# Shaping a minibinder for an LEA type 2 family protein

The target is an LEA type 2 family protein from Gammaproteobacteria.

Target sequence: MINSHPVEVKLESLEFVKANPFEQRFKLNINIKNSQSKKLYVRTLDYKVLLNGIEISTGEEPIWQDIPAFSTQQFDIVVSTNIWGELKPIVNSIKDTREVNYYFTGNLMTGSLLNQRISYVRHSGTLTPDQLPMKKIQRLQKLAPTLNF

Starting binder: DEVDEDRFTLLLLFLMAVAAGDEAAERFARFARELAKYPEFREQARELERLAREVIRERRRRRRR

Modelled complex:
């Protein structure tokens, strides 16, 4: 193997799934590439999601699957966030930064029990209007037509 | 569930409006007041309206200093 990066992990997409007053759910599509000549056993993904440095989600997702040599597989992970419970510190952070920045950080645990390795997953960005579900915005506008952003 | 998705959208609109500035936050506050007329949004909309107006008041106070 001449590749110096045998395991690559990317967050490919993030999709809204469901929300209620106390919980917001997102589906994360994580792409794991195994560039090794041997199979890769993927154990777990430990993760945190932050808005403006405030932790809104943390969890451990069991995967326990093999990825064949020289192949790529996608995994869907449903994460639950508590934006409502952290709303006050989030709002306070916006007063200073004037932005809503999101940050996903994860540790992907791979390998056998005696030979475990960690691959790091990092993804960040700023919340923008084009990430809002436009059909849902239009439905709310019908109920309260004074909305004009 | 459509209502849950609408509540999430409302939360995101709030965050974006507060981030965009006082004018957007004021428009959001009026929007939230209208949504509070519907029982399925009342509690959330009232809380978000209150927060939006508080942010505007605090920003105006800080600018005067």
């Amino acid at each position: 193997m001449i590749n110096s990066h045998p395991v690559e992990v990317k967050l490919e997409s993030l999709e809204f799934v469901k929300a209620n007053p106390f919980e917001q759910r997102f589906k994360l599509n994580i792409n794991i590439k195994n560039s090794q000549s041997k199979k890769l056993y993927v154990r777990t993904l430990d993760y945190k999601v932050l808005l403006n440095g405030i932790e809104i989600s943390t969890g451990e997702e069991p995967i326990w699957q093999d990825i064949p040599a020289f192949s790529t597989q996608q995994f869907d992970i449903v994460v639950s966030t508590n934006i409502w419970g952290e709303l006050k510190p989030i709002v306070n952070s916006i007063k200073d930064t004037r932005e809503v920045n999101y940050y996903f950080t994860g540790n992907l645990m791979t390998g056998s029990l005696l030979n475990q390795r960690i691959s790091y997953v990092r993804h960040s960005g700023t919340l923008t209007p084009d990430q809002l579900p436009m059909k849902k915005i239009q439905r709310l506008q019908k109920l309260a037509p004074t909305l004009n952003f | 569930d459509e209502v849950d998705e609408d509540r999430f959208t409302l939360l995101l609109l709030f965050l974006m409006a507060v981030a965009a500035g006082d004018e957007a936050a004021e428009r959001f506050a009026r929007f939230a007041r209208e949504l509070a007329k519907y029982p399925e949004f009342r509690e959330q909309a009232r809380e978000l309206e209150r927060l939006a107006r508080e942010v505007i008041r605090e920003r105006r106070r800080r600018r005067r200093r």

Every structure described here, and every gain, loss or lack of change, is a computed estimate rather than a measurement.

## The end of helix 1 and the neighbouring helices

Say we put V18E, A19L, L48E and R59K into the binder. In helix 1, V18 touches target I94 and A19 touches target R98 and E99; in helix 3, L48 rests on target W84 and R59 lies near the like-charged target R98. Gain, loss or no real change?

A large predicted loss, so the starting design stays. The binder no longer has a reliable placement on the target. Putting glutamates against hydrophobic side chains is a plausible cause, but no single swap can be blamed.

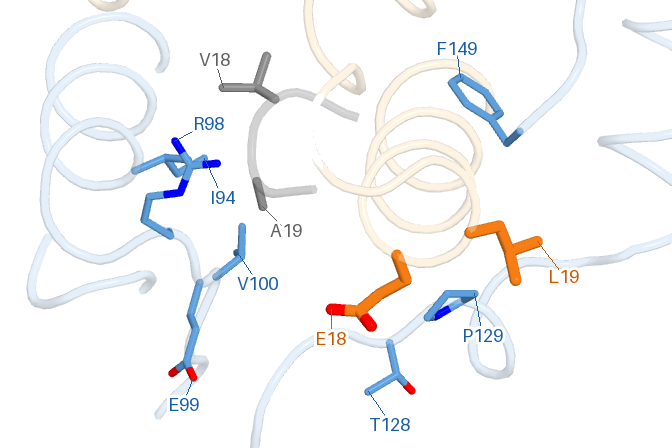
A19L and V18E are laid onto the starting pose near target I94, R98 and E99, with old side chains gray, new ones orange and target residues blue. Each close-up shows one of several predicted models, with close polar atoms joined by dashes; some don't hold up in repeat predictions, and the text doesn't count them.

Is A25L worth making, given that this helix 2 alanine has no lasting contact with the target?

Probably, yes. A gain in binding is predicted, and this becomes the best design so far. The leucine makes no lasting contact either, but binder L15 now meets target I94, and binder D4 shifts from target N20 to F16 and K18. The effect may be indirect, with the larger side chain adjusting how the binder's helices sit together.

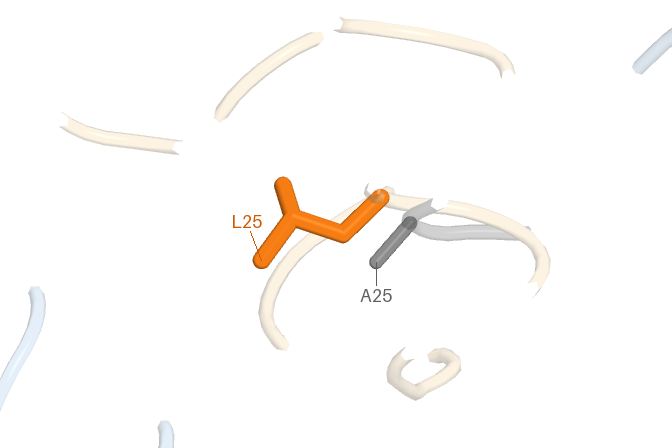
A25L is shown with no target residue near enough to draw.

## The binder's N-terminal end

Binder D1 only grazes target V17. Does D1Q do anything to binding at all?

Not really: it is predicted to be neutral and is not kept. Glutamine brushes V17 just as lightly, which suggests that the charge on this outlying side chain matters little.

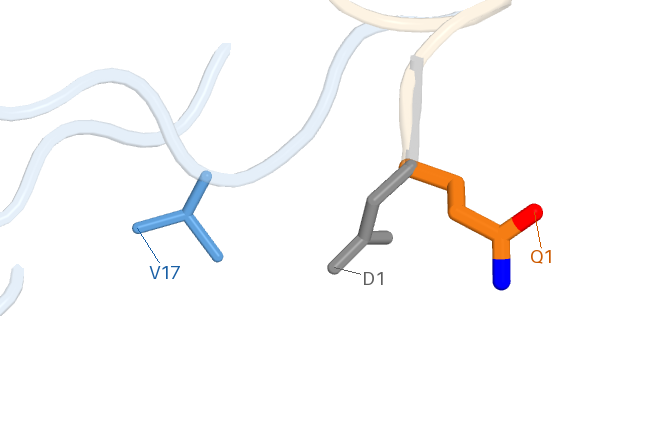
D1Q is shown beside target V17.

Is E2W likely to be harmful, when binder E2 in helix 1 lies against target R139 and forms a salt bridge with it?

No, it is expected to be about neutral, and E2 stays. Tryptophan gives up the salt bridge but still leans on R139. An exposed charge pair may be worth little here, since water competes for both partners.

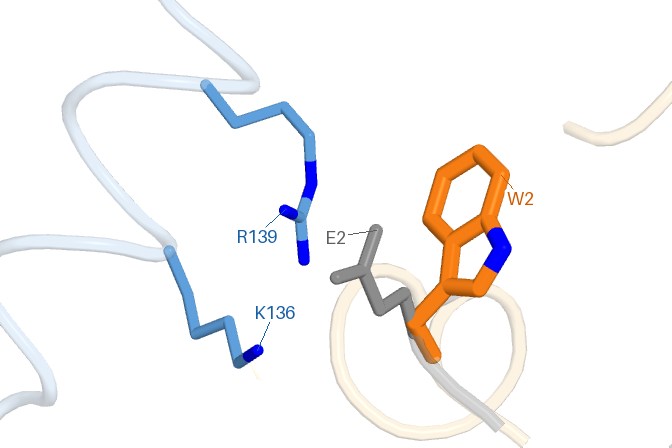
E2W is shown with target K136 and R139.

Could you advise whether E5D weakens or strengthens the grip, given that binder E5 touches target F16 and makes a salt bridge to target K136?

Neither: the modelled grip is essentially unchanged, and the swap is set aside. Aspartate keeps both partners, salt bridge included, although the nearby bridge from binder E2 to target R139 is lost. The shorter acid apparently reaches far enough.

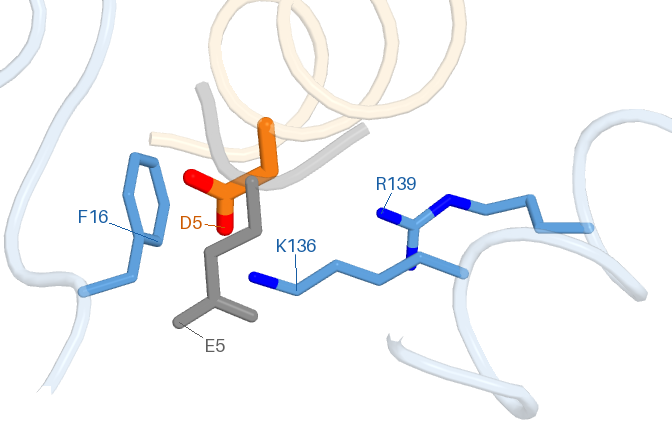
E5D is shown with target F16, K136 and R139.

## Around target R98, L87 and R139

What happens to affinity with A19E, which replaces the small helix 1 residue nestled against target R98?

Predicted affinity falls sharply, so alanine stays. No dependable bound arrangement emerges, leaving no new contacts to inspect. An acid might seem a natural partner for R98, but target E99 is next door. Repulsion from it, or the cost of partly burying a carboxylate, could explain the loss.

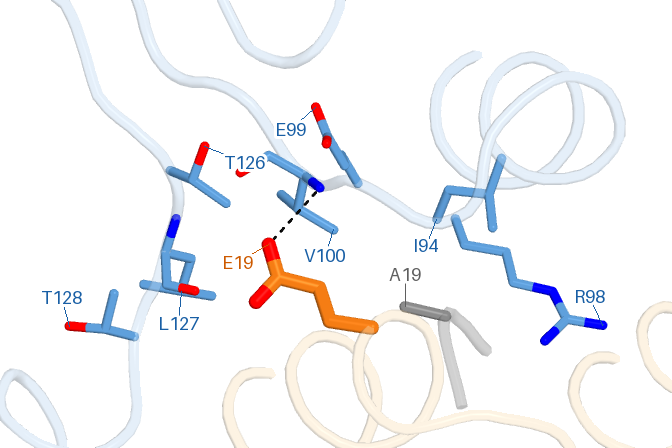
A19E is shown with target I94, R98, E99 and V100.

Suppose we make L51R in helix 3, where the leucine touches target L87. Does binding gain, lose or stay put?

No real change is predicted, and L51 is retained. Arginine still contacts L87, perhaps because its hydrocarbon stem stands in for leucine while its charged tip remains in water.

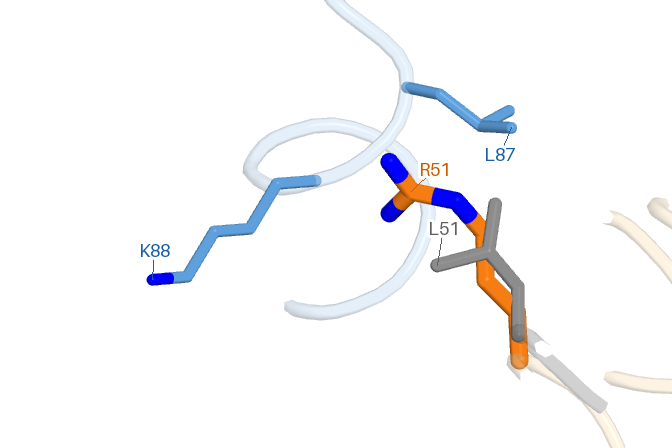
L51R is shown with target L87 and K88.

What about E2T, which again removes the binder glutamate paired with target R139: is it worth it?

Not for binding, as no change is expected, and it is not carried forward. Threonine touches R139 without a salt bridge, and binder D6 now presses against that arginine too. Since both a large aromatic and a small polar residue are tolerated, the charge at position 2 looks dispensable.

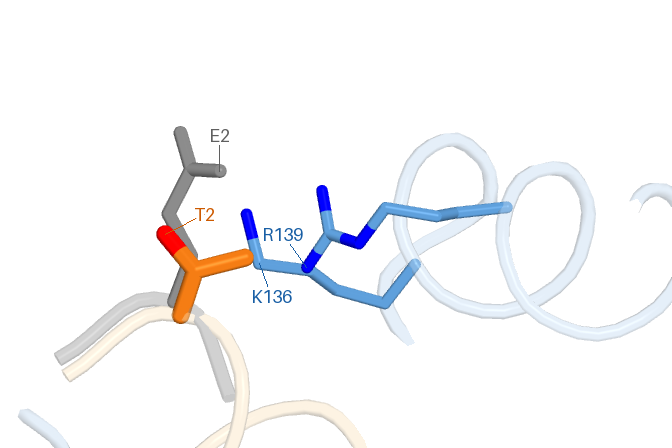
E2T is shown with target K136 and R139.

## The hydrophobic faces of helices 1 and 2

Binder F31, in helix 2, sits against target L140, A144 and L147. Does F31M make any difference?

Not really, by the prediction, so F31 stays. Methionine holds on to A144 and L147 but loses L140. A flexible nonpolar chain seems to cover this patch about as well as the ring does.

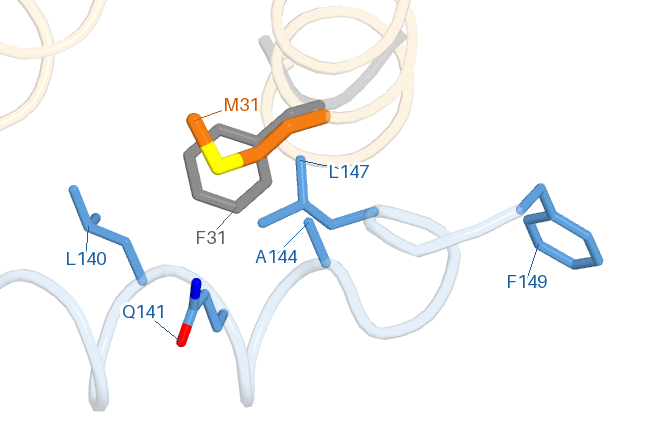
F31M is shown with target L140, A144 and L147.

Is L11H likely to harm binding, with this helix 1 leucine tucked against target Q24, I83 and W84?

Yes, it is predicted to be very harmful, and it is dropped. The binder can no longer be placed with confidence. Target I83 and W84 offer a greasy surface, where a polar histidine ring would probably shed water without finding good hydrogen bonds in return.

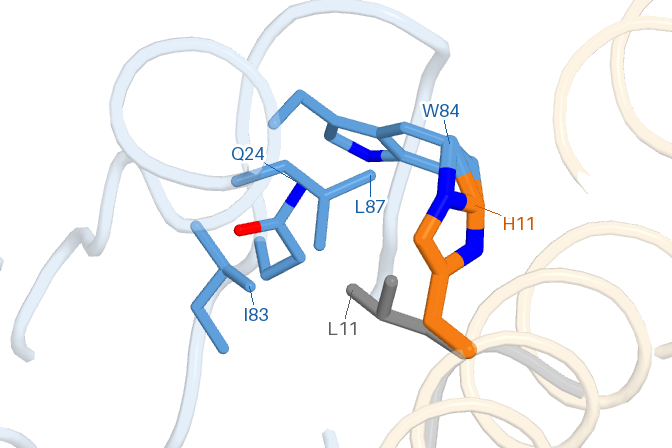
L11H is shown with target Q24, I83, W84 and L87.

Would M16Y tighten or loosen the hold of helix 1, where the methionine lies along target L127, T128, P129 and L132?

Neither: the computed hold is much the same, and methionine remains. Tyrosine keeps P129 and L132 while giving up L127 and T128. Its broad ring may make up for the narrower spread of contacts.

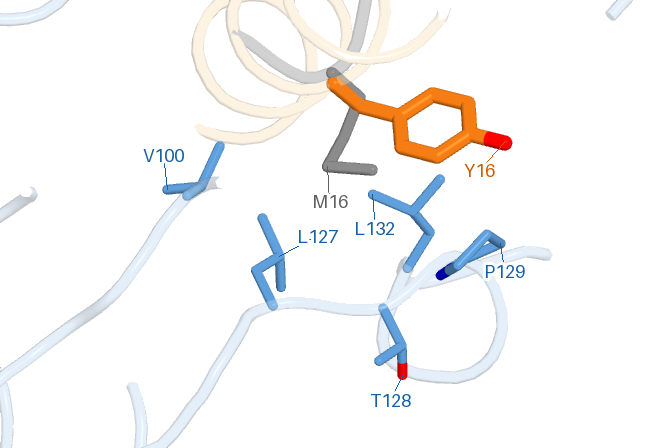
M16Y is shown with target L127, T128, P129 and L132.

## The loop after helix 2 and the ends of helix 1

In the loop after helix 2, binder Y38 rests on target L143 and hydrogen-bonds to its backbone. What happens to affinity with Y38H?

Predicted affinity rises, and Y38H joins A25L in the best design so far. Histidine makes the same contact and hydrogen bond, while elsewhere binder D4 leaves target F16 and binder R27 loses a hydrogen bond to the backbone of target N148. The contacts do not explain the gain.

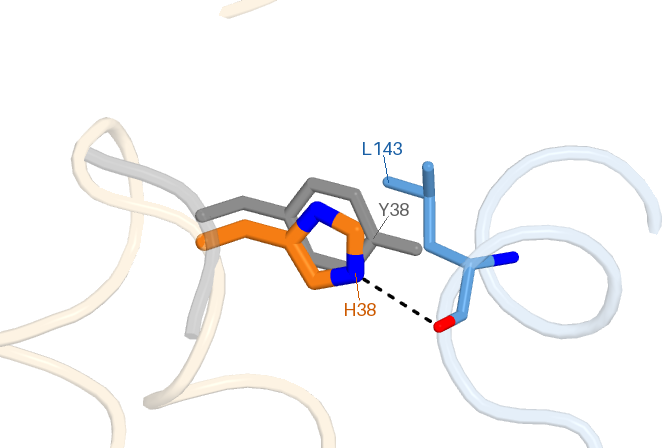
Y38H is shown beside target L143.

Say we engineer A19K into the binder, putting a positive charge where alanine meets target R98. Gain, loss or neither?

Neither is predicted, so alanine is kept. Lysine still touches R98 and adds a backbone hydrogen bond to it, and binder M16 picks up target V100. Because this long side chain is tolerated, the trouble with A19E probably comes from negative charge more than from size.

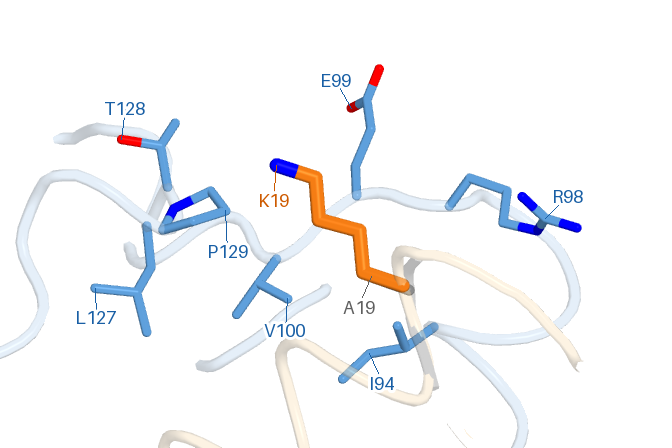
A19K is shown with target R98, E99 and V100.

Is R7W worth a try early in helix 1, where the arginine touches target P21?

Probably not; binding is predicted to fall, and R7 stays. Tryptophan keeps P21 and also reaches target N20 and W84, so the contacts alone do not account for the loss. The rigid ring may fit less comfortably than a flexible, water-friendly arginine.

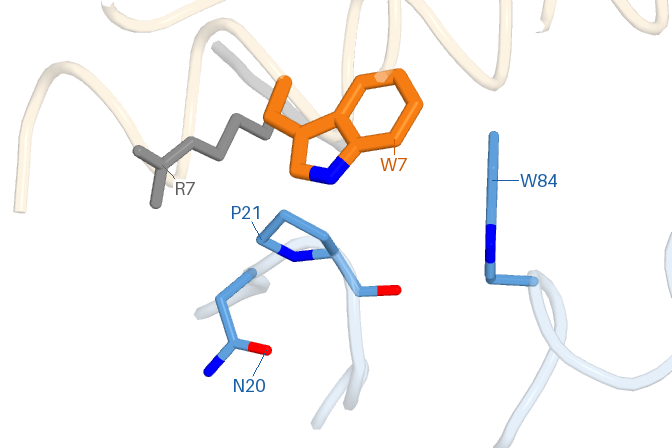
R7W is shown with target N20, P21 and W84.

## Across the three helices

Do M16I, H38L, E58Y and R59I together do anything to binding? Binder M16 lies on target L127, T128, P129 and L132, and H38 touches and hydrogen-bonds to target L143. In helix 3, E58 forms a salt bridge with target K95, while R59 touches that lysine and sits close to target R98.

Yes, they are predicted to strengthen it, and all four enter the best design so far. I16 keeps the old partners except T128, and L38 touches L143 without the hydrogen bond. Y58 lies against target K95 and D96, hydrogen-bonding to D96, while I59 has no persistent target contact. Nearby, binder A19 gains a backbone hydrogen bond to target R98 and contact with target E99. Relief of the repulsion between R59 and R98 may help this region settle, but no swap can be credited alone.

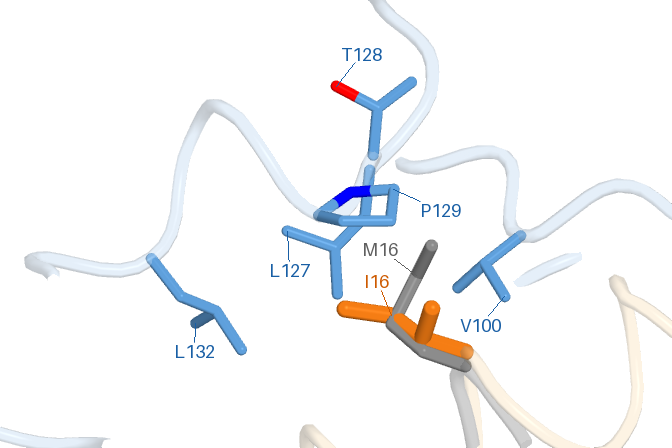
M16I is shown with target L127, T128, P129 and L132.

Is E34S likely to hurt, when this helix 2 glutamate only skims target A144, P145 and T146?

No, the prediction is neutral, and E34 stays. Serine settles against T146, but such a small contact at the edge probably adds little.

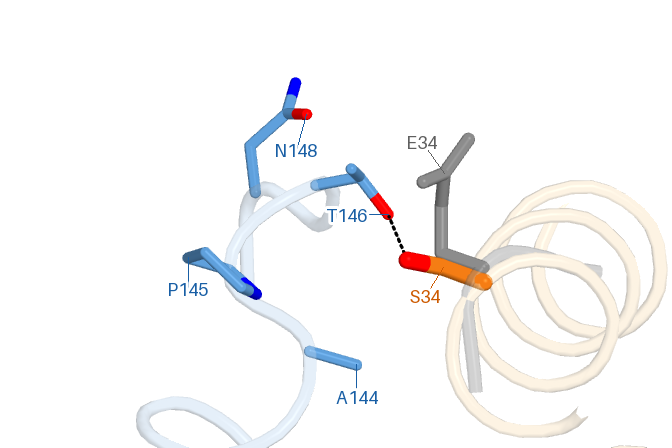
E34S is shown with target A144, P145 and T146.

Could you say whether L11Y, L38A, E47R and Y58Q together weaken or strengthen the grip? Binder L11 touches target I83 and W84, and L38 touches target L143. In helix 3, E47 meets target W84, and Y58 lies on target K95 and D96, with a hydrogen bond to the latter.

They greatly weaken the predicted grip, and none is kept. Y11 retains W84 but trades I83 for target P21, hydrogen-bonding to its backbone. A38 loses L143, R47 still meets W84, and Q58 is left with a hydrogen bond to K95. The new polar bonds seem a poor exchange for the lost packing. L11H makes position 11 a suspect, though this design cannot separate the causes.

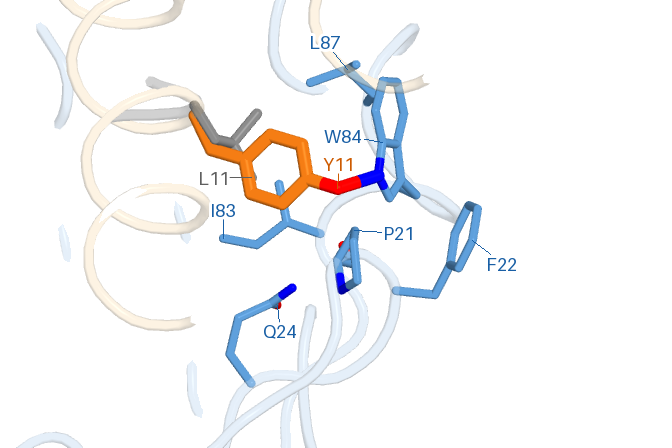
L11Y is shown with target P21, I83 and W84.

What happens to affinity when L12Y replaces the helix 1 leucine that touches target L132?

Computed affinity holds steady, so L12 stays. Tyrosine keeps L132, reaches target L127 and T128, and hydrogen-bonds to target Q131 and the backbone of T128. Meanwhile binder I16 exchanges L132 for T128. The new bonds may only repay the cost of taking those polar groups out of water.

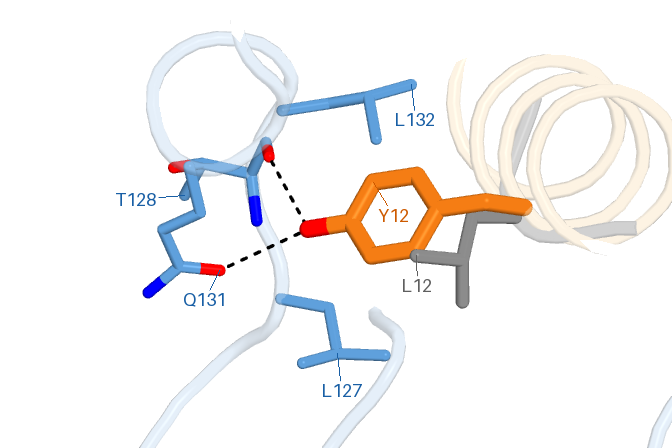
L12Y is shown with target L127, T128, Q131 and L132.

## The whole interface

The best design overall carries M16I, A25L, Y38L (by way of histidine), E58Y and R59I, and is predicted to bind far better than the start.

Final binder: DEVDEDRFTLLLLFLIAVAAGDEALERFARFARELAKLPEFREQARELERLAREVIRYIRRRRRR

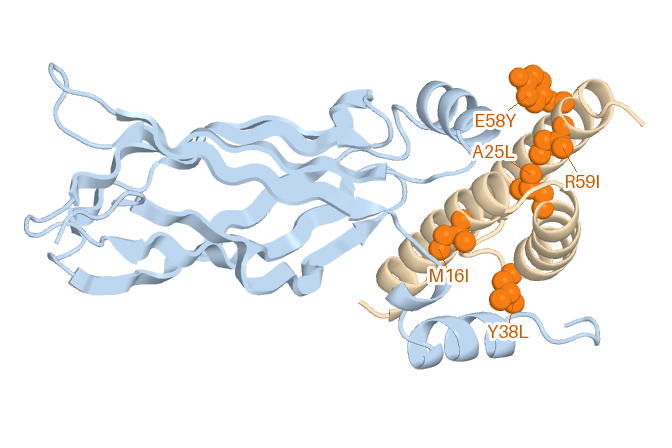
The final complex is shown with the target pale blue, the binder pale orange and the side chains that differ from the start as orange spheres.

What does this target want from a binder?

The predictions favor a hydrophobic face on helix 1. Binder F8 meets target F16 and F26, and L11 meets target I83 and W84. Binder F14, L15 and V18 cover target L87, V91 and I94, while binder L12, L13 and I16 gather around target L132. On another patch, binder F31, L35, L38 and F41 cover target L140, L143 and A144. Several of these positions are never swapped, so their importance is inferred from the modelled structure.

The favored side chains are leucine at binder position 11, alanine or lysine at 19, leucine over alanine at 25, and arginine over tryptophan at 7. Positions 12, 16 and 31 accept more than one sizeable, mostly nonpolar residue, and position 38 appears to want one long enough to reach target L143. Near target K95, D96 and R98, tyrosine at 58 and an uncharged residue at 59 are supported only as part of a group. Binder positions 1, 2, 5, 34 and 51 are indifferent to the swaps tried.

The predictions argue against glutamate at 19, histidine at 11 and, less certainly, tyrosine at 11 or acids at the hydrophobic positions 18 and 48. They also give no reason to add a bulky ring merely because it touches more of the target.